# Substitutions in a nanobody designed against a DUF892 family protein

The target is a DUF892 family protein from Bacteroidota, possibly a single domain of it.

Target sequence: MLKLNIHFSLTSTISDLNKQLQQLPPKKIAEICVRIAKHKKENKELLDYLLNESDDEDGFREKIKAETEQQFQDMNRSNLYLAKKSLRKILRMINKNCRFSGNKETEAILLIHFCKTLKASDIPYYDSQVLINMYANQQKKIATAISKLHEDLQFDYLKEMEFL

Starting nanobody, numbered sequentially along the chain: DVQLVESGGGSVQAGGSLRLSCAASGRLSDFLVLAWFRQAPGKEREFVVAITNIPGFTSYADSVKGRFTISVDNAKDTVYLQMNSLKPEDTAVYYCAANPFLSRREEDFQYWGLGTQVTVSS

In silico complex, binder last:
């Protein structure tokens, strides 16, 4: 006789929460969403993405590219230590927005743009092992994101990466 | 820090086969592109084949398409080159190369083996 091992969590499963939400009127669901958004800044930002950006992913991509370019323009590049801090800040912004989208093509597009922008800058990242590793890690993320796309898209993006 | 060591070269008659191995002293999965290049006497080094480690996309020089096959064993940290239907024109020193970046351009490869001689006689 197989003994059942049941692990009870203090928190309901996502499946259970979804079932409970399906029983609520729309106004109550909206109140819950607002309270979740107020709990944490990133929850508010995710809600804003879902409401205002998710229907226009191309527009979202262009907005994040423009913000990336702006932060490159504004960064202090007087030495590699300060450049490193700024590049990490830019990558945190990109990665956060990739989590909101969940779209692997968006992730590839935004990280390719970051790598192109870095390469086009005057920042001598190749003189720092830390920055070389940071750059390689972004290309690893790009390769993984590309691998999740349809084969036609994989070919196109890998060809674009040849010059990076 | 990482060293690439080629082996499996030798002499073979035209039409024969050889299998080259390239053992890495570190984790091969840290490299996004793995490639073979070759250099014949008196000529510049030339591209033979590359593979993107993930996804496993390959590209071959036209002169070796259909005859050569690259493969990667990340568990053994080894790259292979299976060479079939060898021709005297394939005579060269064969080099294994690795790049932590997605570039397949020769000048962008940062890690190189010392090479293994392949000689194909008529």
């Amino acid at each position: 006789m197989l003994k059942l091992n049941i692990h009870f969590s203090l928190t309901s499963t996502i499946s259970d929460l979804n079932k409970q939400l399906q029983q609520l009127p729309p106004k109550k669901i909206a109140e819950i969403c607002v309270r979740i958004a107020k709990h944490k800044k990133e929850n508010k930002e995710l809600l804003d993405y879902l409401l205002n950006e998710s229907d226009d992913e191309d527009g979202f991509r262009e907005k994040i590219k423009a913000e990336t370019e702006q932060q490159f323009q504004d960064m202090n590049r007087s030495n590699l230590y300060l450049a490193k801090k700024s590049l990490r800040k830019i990558l945190r912004m990109i990665n956060k927005n990739c989590r909101f989208s969940g779209n692997k093509e968006t992730e590839a597009i935004l990280l390719i743009h970051f790598c192109k922008t870095l390469k086009a800058s005057d920042i001598p990242y190749y003189d720092s092992q830390v920055l070389i590793n940071m750059y390689a890690n972004q290309q690893k993320k790009i390769a993984t994101a590309i691998s999740k796309l349809h084969e036609d898209l994989q070919f196109d993006y890998l060809k674009e990466m040849e010059f990076l | 820090d990482v060293q690439l060591v080629e082996s499996g070269g030798g002499s073979v008659q035209a039409g024969g086969s050889l299998r080259l191995s390239c053992a890495a002293s570190g984790r091969l999965s840290d490299f996004l592109v793995l490639a073979w290049f070759r250099q014949a006497p008196g000529k510049e080094r030339e591209f033979v084949v590359a593979i993107t480690n993930i996804p496993g996309f390959t590209s071959y020089a036209d002169s070796v398409k259909g005859r050569f096959t690259i493969s990667v064993d990340n568990a053994k940290d080894t790259v292979y080159l299976q060479m079939n239907s060898l021709k005297p024109e394939d005579t060269a020193v064969y080099y294994c190369a690795a790049n932590p970046f997605l570039s397949r351009r020769e000048e962008d490869f940062q890690y190189w083996g010392l090479g293994t001689q392949v000689t194909v006689s008529s």

Every structure and outcome here is a computer prediction, and none has been tested in the lab.

1. After P55I, the binder likely binds tighter, according to the prediction. Pro55, in the binder's CDR2 loop, rests against Ser147 and Leu158 of the target. Isoleucine keeps those partners and also reaches the target's Ala143 and Ile146. These residues form a largely nonpolar patch on the target's helices, which a branched hydrocarbon side chain probably covers better than proline's compact ring. This candidate becomes the working design.

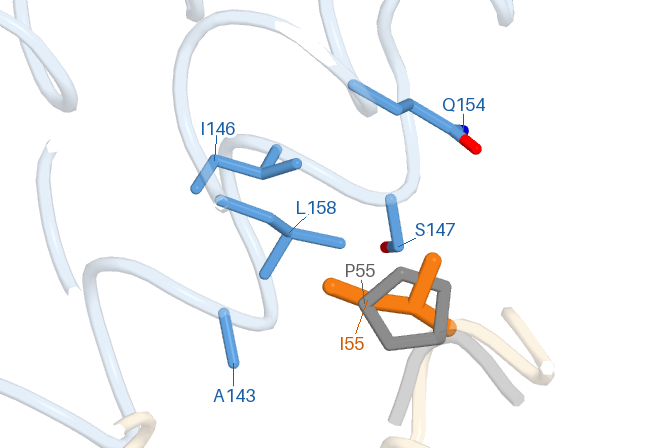
P55I with target residues Ala143, Ile146, Ser147, Gln154 and Leu158, showing the old side chain in gray, the new one in orange and the target's residues in blue. Each close-up shows one of several predicted models, with close polar atoms joined by dashes; a bond that most other predictions lack is treated as absent in the text.

2. When I55V and L102V are introduced, the predicted complex with the target is much weaker. The binder's Leu102, in CDR3, touches the target's Ile142, Ala143 and Met161, and its backbone hydrogen-bonds to Gln139. Valine shortens both this side chain and Ile55, possibly leaving gaps on either side of the target's Ala143. However, the candidate has no reliable bound structure to inspect, and the effects of the two substitutions cannot be separated. Neither is kept.

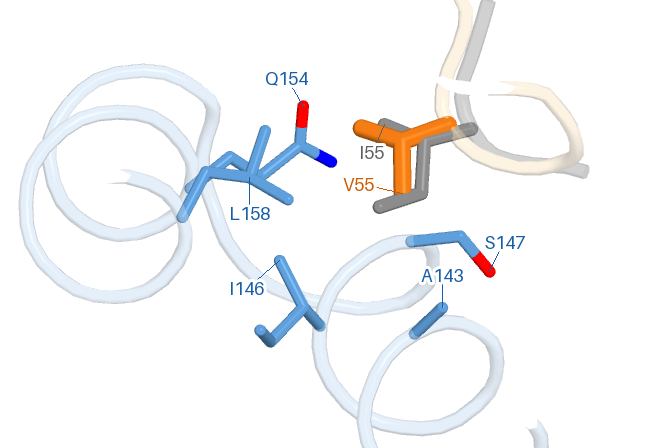
I55V beside the target's Ala143, Ile146, Ser147, Gln154 and Leu158.

3. Taken together, I55A and F57Y appear to strongly disfavor binding in the prediction. Alanine removes most of the side chain at binder position 55. Nearby in CDR2, Phe57 lies against the target's Phe155 and Leu158, and tyrosine adds a polar hydroxyl to a ring in greasy surroundings. Either change could be costly, but the binder cannot be placed on the target with any certainty, so this candidate does not say which matters more. Ile55 and Phe57 stay.

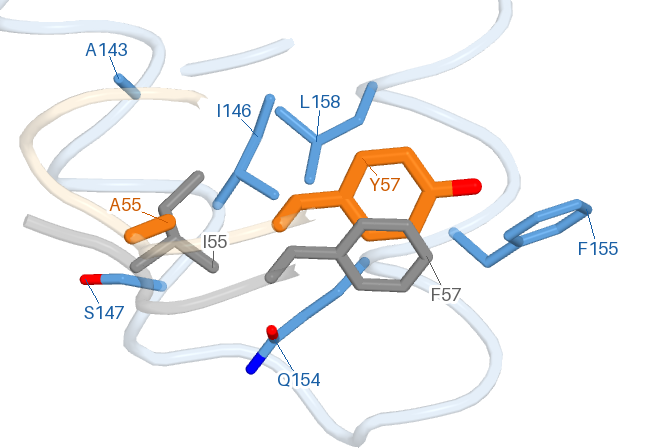
I55A and F57Y with target residues Ala143, Ile146, Ser147, Gln154, Phe155 and Leu158.

4. If I55L is tested, it is expected to come out behind the working design. Leucine still meets the target's Ile146, Ser147 and Leu158, but misses Ala143. The binder's Thr52 and Phe57 pick up contacts with the target's Leu158 and Gln154, respectively, while CDR3 loses some of its hold on Ile142 and Glu162. Leucine and isoleucine are the same size and differ in where they branch, so shape seems to matter here as well as hydrophobicity. Isoleucine remains.

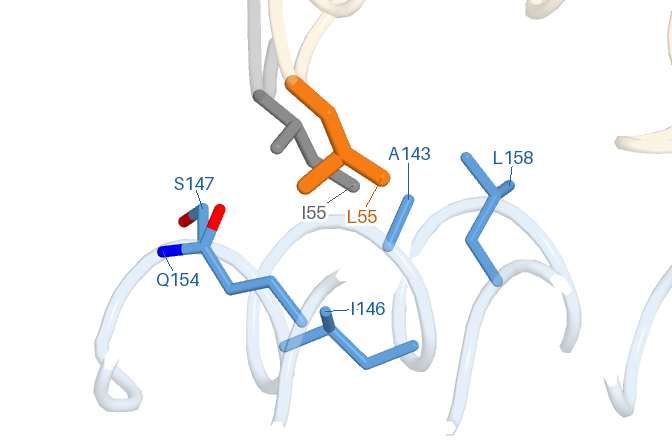
I55L among the target's Ala143, Ile146, Ser147, Gln154 and Leu158.

5. If the binder undergoes R104W, its complex with the target is predicted to form less readily. Arg104, in CDR3, lies along the target's Glu162 and forms a salt bridge with it, whereas tryptophan only grazes Glu162 and Leu158. The binder's Ser103 also loses its hydrogen bond to the Glu162 backbone, and Leu102 parts from the target's Ile142. The bulky ring may unsettle this stretch of the loop, so the lost charge need not be the cause. Arg104 is retained.

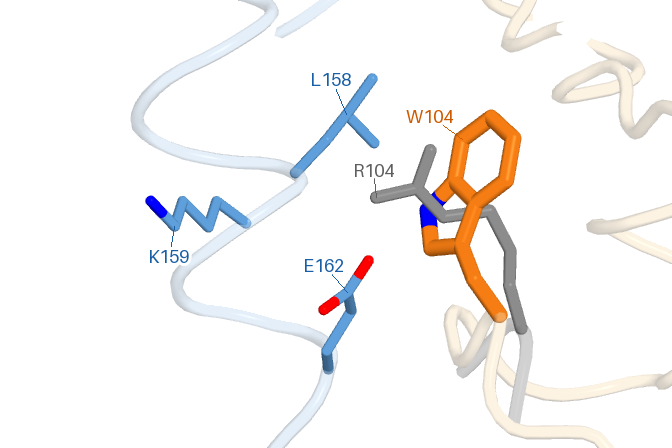
R104W next to target residues Leu158, Lys159 and Glu162.

6. After I54W, the binder is predicted to bind far more loosely. Ile54, in CDR2, touches the target's Lys140 and Ala143, and tryptophan keeps only Lys140. The binder's Leu102 gains contact with the target's Gln139, but Ile55 comes away from Ala143 and Ile146, and Arg105 from Phe163. The large ring probably cannot sit as close to the helix and pulls its neighbor out of place. The substitution is dropped.

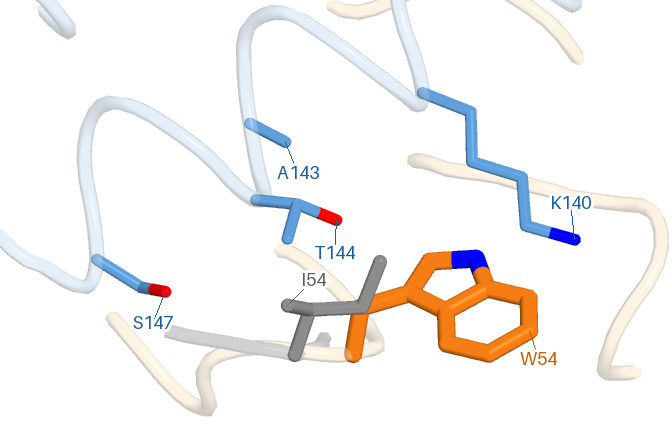
I54W with the target's Lys140, Ala143, Thr144 and Ser147.

7. When I54A is introduced, the modelled complex is weaker. Alanine makes no lasting contact with the target, giving up Lys140 and Ala143. Again the binder's Leu102 gains Gln139 on the target while Ile55 loses Ile146. With both a larger and a smaller residue falling short, position 54 seems to suit a medium-sized side chain that touches the helix and helps seat Ile55. The working design keeps Ile54.

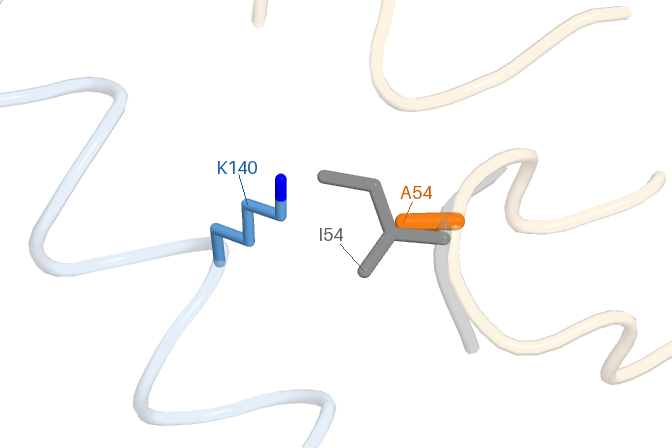
I54A near the target's Lys140, with the old binder superimposed on the new pose.

8. Taken on its own, L102M appears to disfavor predicted binding. Methionine preserves the backbone hydrogen bond to the target's Gln139 and the contact with Met161, but lets go of Ile142 and Ala143. The binder's Ser103 also loses the target's Glu162, and Ile55 loses Ser147. A new salt bridge from binder Asp30 to target Lys140 does not make up the difference. Leucine's forked end probably fills this spot better than a slender, flexible chain, and Leu102 stays.

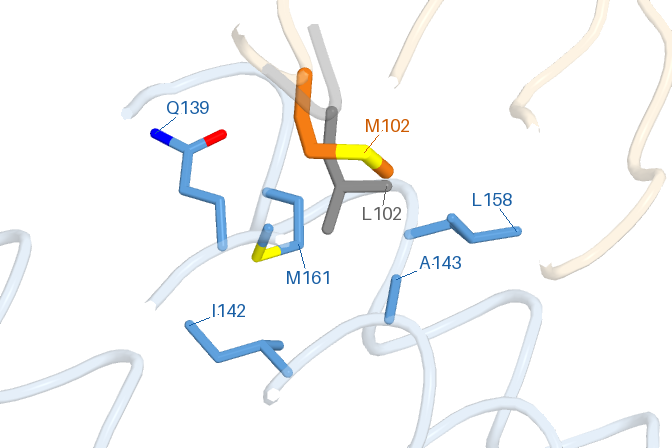
L102M among target residues Gln139, Ile142, Ala143, Leu158 and Met161.

9. If S29D is tested, it is expected to come out about level with the working design. Ser29, in the binder's CDR1, has no persistent partner on the target, and aspartate only brushes the target's Lys140. The charges are complementary, but such a fleeting encounter at the edge of the interface probably adds little. The substitution is not carried forward.

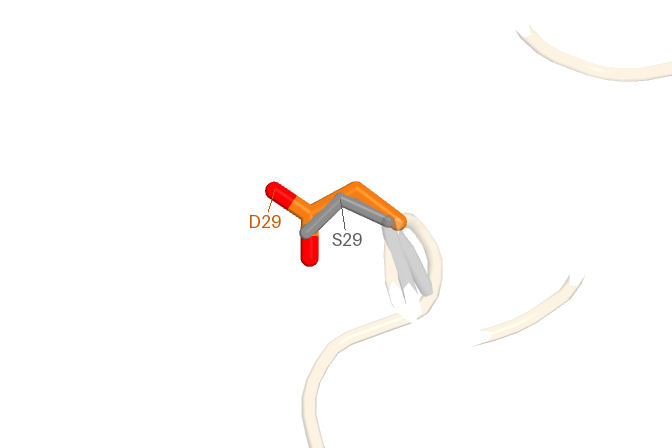
S29D on the binder, with no target residue near enough to be drawn.

10. If the binder undergoes D108R, its complex with the target is predicted to form more readily. Asp108, in CDR3, just skims the target's Glu162, placing two negative charges near each other. Arginine instead lies against the target's Phe163 and hydrogen-bonds to the backbone of Leu164, the last residue in the chain. The binder's Ser103 and Arg104 add hydrogen bonds to Glu162, and Thr52 meets the target's Leu158. These gains, perhaps helped by removing the acid, seem to outweigh the new arginine's closeness to the target's positively charged Lys119. D108R joins P55I in the working design.

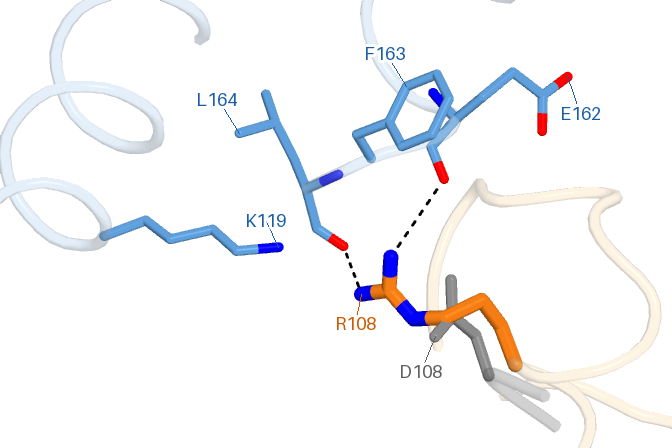
D108R with the target's Lys119, Glu162, Phe163 and Leu164.

11. After L102W and R105L, the binder is expected to bind much more loosely. Tryptophan puts a large, rigid ring where Leu102 fits among the target's Ile142, Ala143 and Met161. Leucine replaces the binder's Arg105, which lies against the target's Glu162 and Phe163 and hydrogen-bonds to Glu162 through its backbone. Crowding at 102 or lost reach and charge at 105 could each be responsible, and no dependable pose emerges to distinguish them. Both substitutions are discarded.

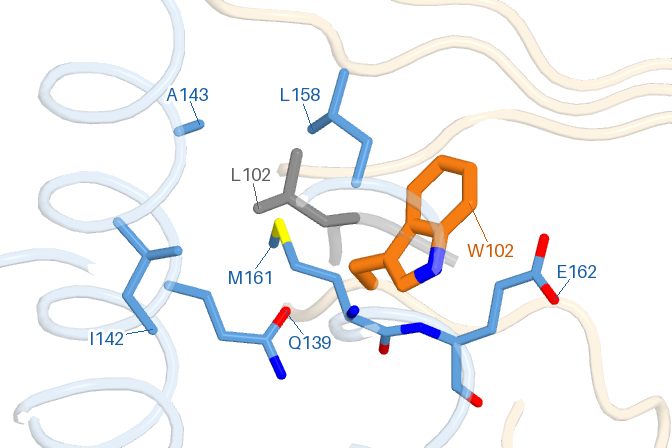
L102W beside target residues Gln139, Ile142, Ala143, Leu158, Met161 and Glu162.

12. When L32I and I55D are introduced, the computed complex is far weaker. In the binder's CDR1, isoleucine touches the same target residues as Leu32, namely Gln139 and Lys140. Ile55 by now spans the target's Ala143, Ile146, Ser147, Gln154 and Leu158, of which aspartate retains only Ser147. The binder's Thr52 loses Leu158 too. A charge on this nonpolar patch is the likelier problem, though neither substitution is tried alone. The working design is unchanged.

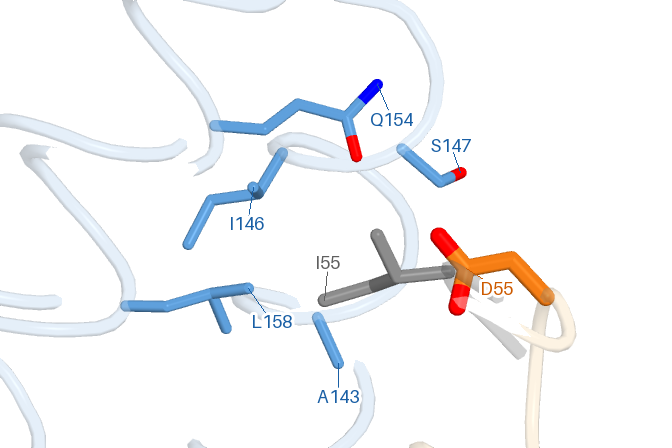
I55D with the target's Ala143, Ile146, Ser147, Gln154 and Leu158.

13. Taken on its own, R104L appears to disfavor binding in the modelled complex. Leucine keeps a backbone hydrogen bond to the target's Glu162 but gives up the salt bridge and settles against Phe163. The binder's Val33 and Ala50 also meet Phe163, and Leu32 reaches the target's Ala143. Meanwhile, the binder's Ser103 loses its hydrogen bonds to Glu162, and Leu102 leaves the target's Ile142. Tryptophan disturbed these same neighbors, which suggests that the extra nonpolar contact comes at the expense of the loop's fit. Arginine stays.

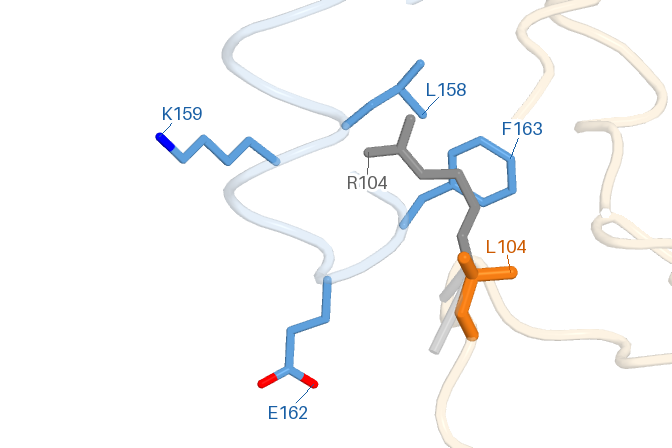
R104L near target residues Leu158, Lys159, Glu162 and Phe163.

14. If S103K is tested, it is predicted to come out far behind the working design. The binder's Ser103 nestles against the target's Glu162, hydrogen-bonding to both its backbone and its side chain. Lysine might look like a natural partner for glutamate, but it is probably too long to reproduce these close interactions. That remains an inference, since the candidate yields no trustworthy bound structure. Ser103 is kept.

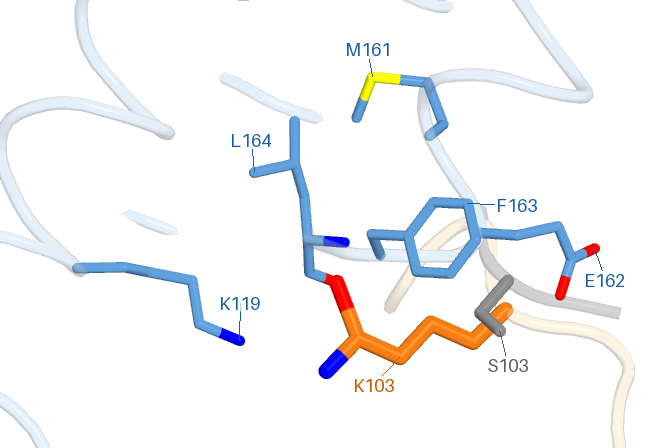
S103K with the target's Lys119, Met161, Glu162, Phe163 and Leu164.

15. If the binder undergoes N53E and P100R, its complex with the target is expected to form more readily. Neither Asn53 in CDR2 nor Pro100 in CDR3 makes sustained contact with the target. Glu53 does not either, but Arg100 hydrogen-bonds to the target's Asn133 and lies against Ala136, extending the interface along the helix. Elsewhere, the binder's Leu32, Ile54 and Leu102 gain the target's Ala143, Thr144 and Leu158, respectively, while Thr52 loses Leu158. Arginine's reach offers a plausible explanation, but no candidate separates it from an indirect effect of Glu53. Both enter the working design.

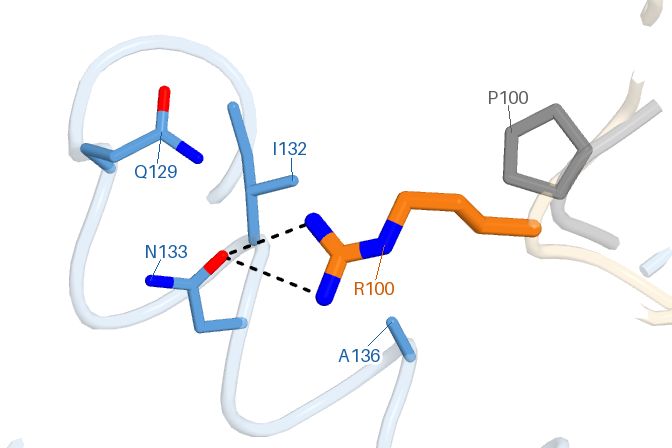
P100R alongside target residues Gln129, Ile132, Asn133 and Ala136.

16. After R104M, the binder is predicted to bind about as before. Methionine keeps the backbone hydrogen bond to the target's Glu162 while losing the salt bridge and side-chain contact, and the binder's Ile54 slips off the target's Thr144. The salt bridge therefore seems dispensable, at least in this design. Unlike tryptophan and leucine in earlier backgrounds, methionine leaves the binder's Ser103 hydrogen-bonded to Glu162, perhaps because it is flexible and slender like arginine. With no clear gain, Arg104 remains.

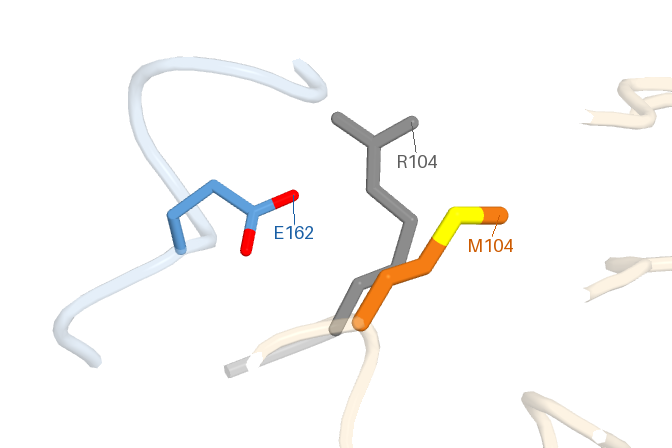
R104M beside the target's Glu162.

17. When I55A is introduced alone, the predicted complex is much weaker. Alanine touches only the target's Ser147, abandoning Ala143, Ile146, Gln154 and Leu158. The binder's Ile54 regains the target's Lys140, but Leu32 loses Ala143 and Ser103 sits less closely against Glu162. A methyl group seems far too small for this patch. It could also account for the result of candidate 3, which leaves the effect of F57Y unknown. Ile55 stays.

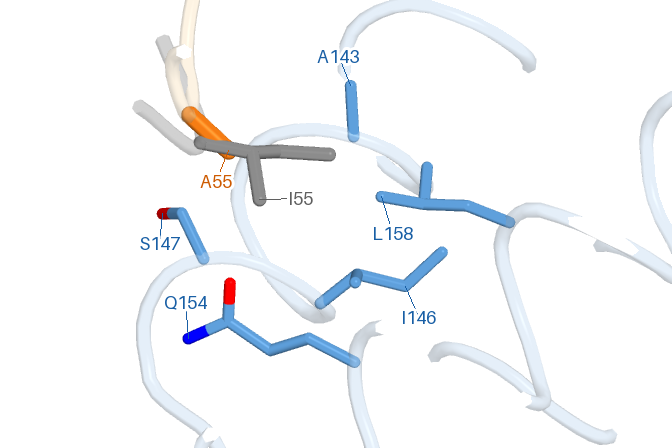
I55A with target residues Ala143, Ile146, Ser147, Gln154 and Leu158.

The best design overall is candidate 15, which carries N53E, P55I, P100R and D108R. It is predicted to bind far better than the starting nanobody, and its interface is modelled with confidence.

Final sequence: DVQLVESGGGSVQAGGSLRLSCAASGRLSDFLVLAWFRQAPGKEREFVVAITEIIGFTSYADSVKGRFTISVDNAKDTVYLQMNSLKPEDTAVYYCAANRFLSRREERFQYWGLGTQVTVSS

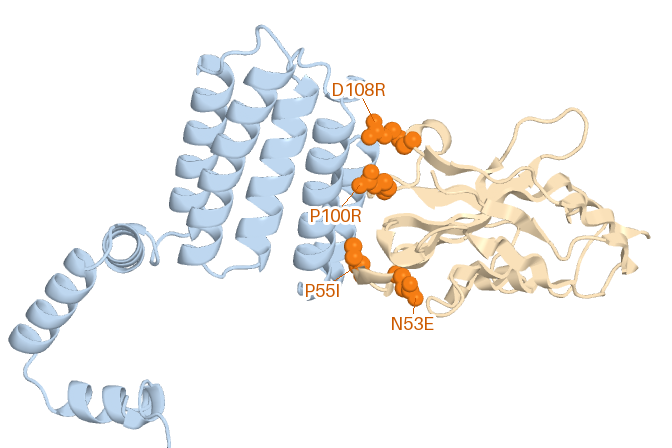
The whole final complex, with the target in pale blue, the binder in pale orange and the side chains that differ from the start as orange spheres.

For this target, the predictions favor close nonpolar contact with the helical surface around its Ala143, Ile146, Leu158 and Met161. The binder does best with isoleucine at 55 and at 54, and leucine at 102, with even similar-sized replacements at 55 and 102 falling short. Binder residues Leu32, Phe57 and Phe101 extend this surface toward the target's Lys140, Phe155 and Tyr135, respectively, though none is varied on its own.

Around the target's Glu162 and the end of its chain, the predictions favor a small hydrogen-bonding serine at binder position 103, a flexible arginine or methionine at 104, and arginine over aspartate at 108. The binder's Arg105 lies against the target's Glu162 and Phe163. Arg100 reaches the target's Asn133, and is favored as a pair with Glu53.

The predictions argue against shrinking binder positions 54 or 55 to alanine, placing tryptophan at 54 or 104, leucine at 104 or lysine at 103, and probably against a charge at 55. A substitution that adds a contact deserves a check on its neighbors, since several candidates here gain one while loosening Ile55, Leu102 or Ser103.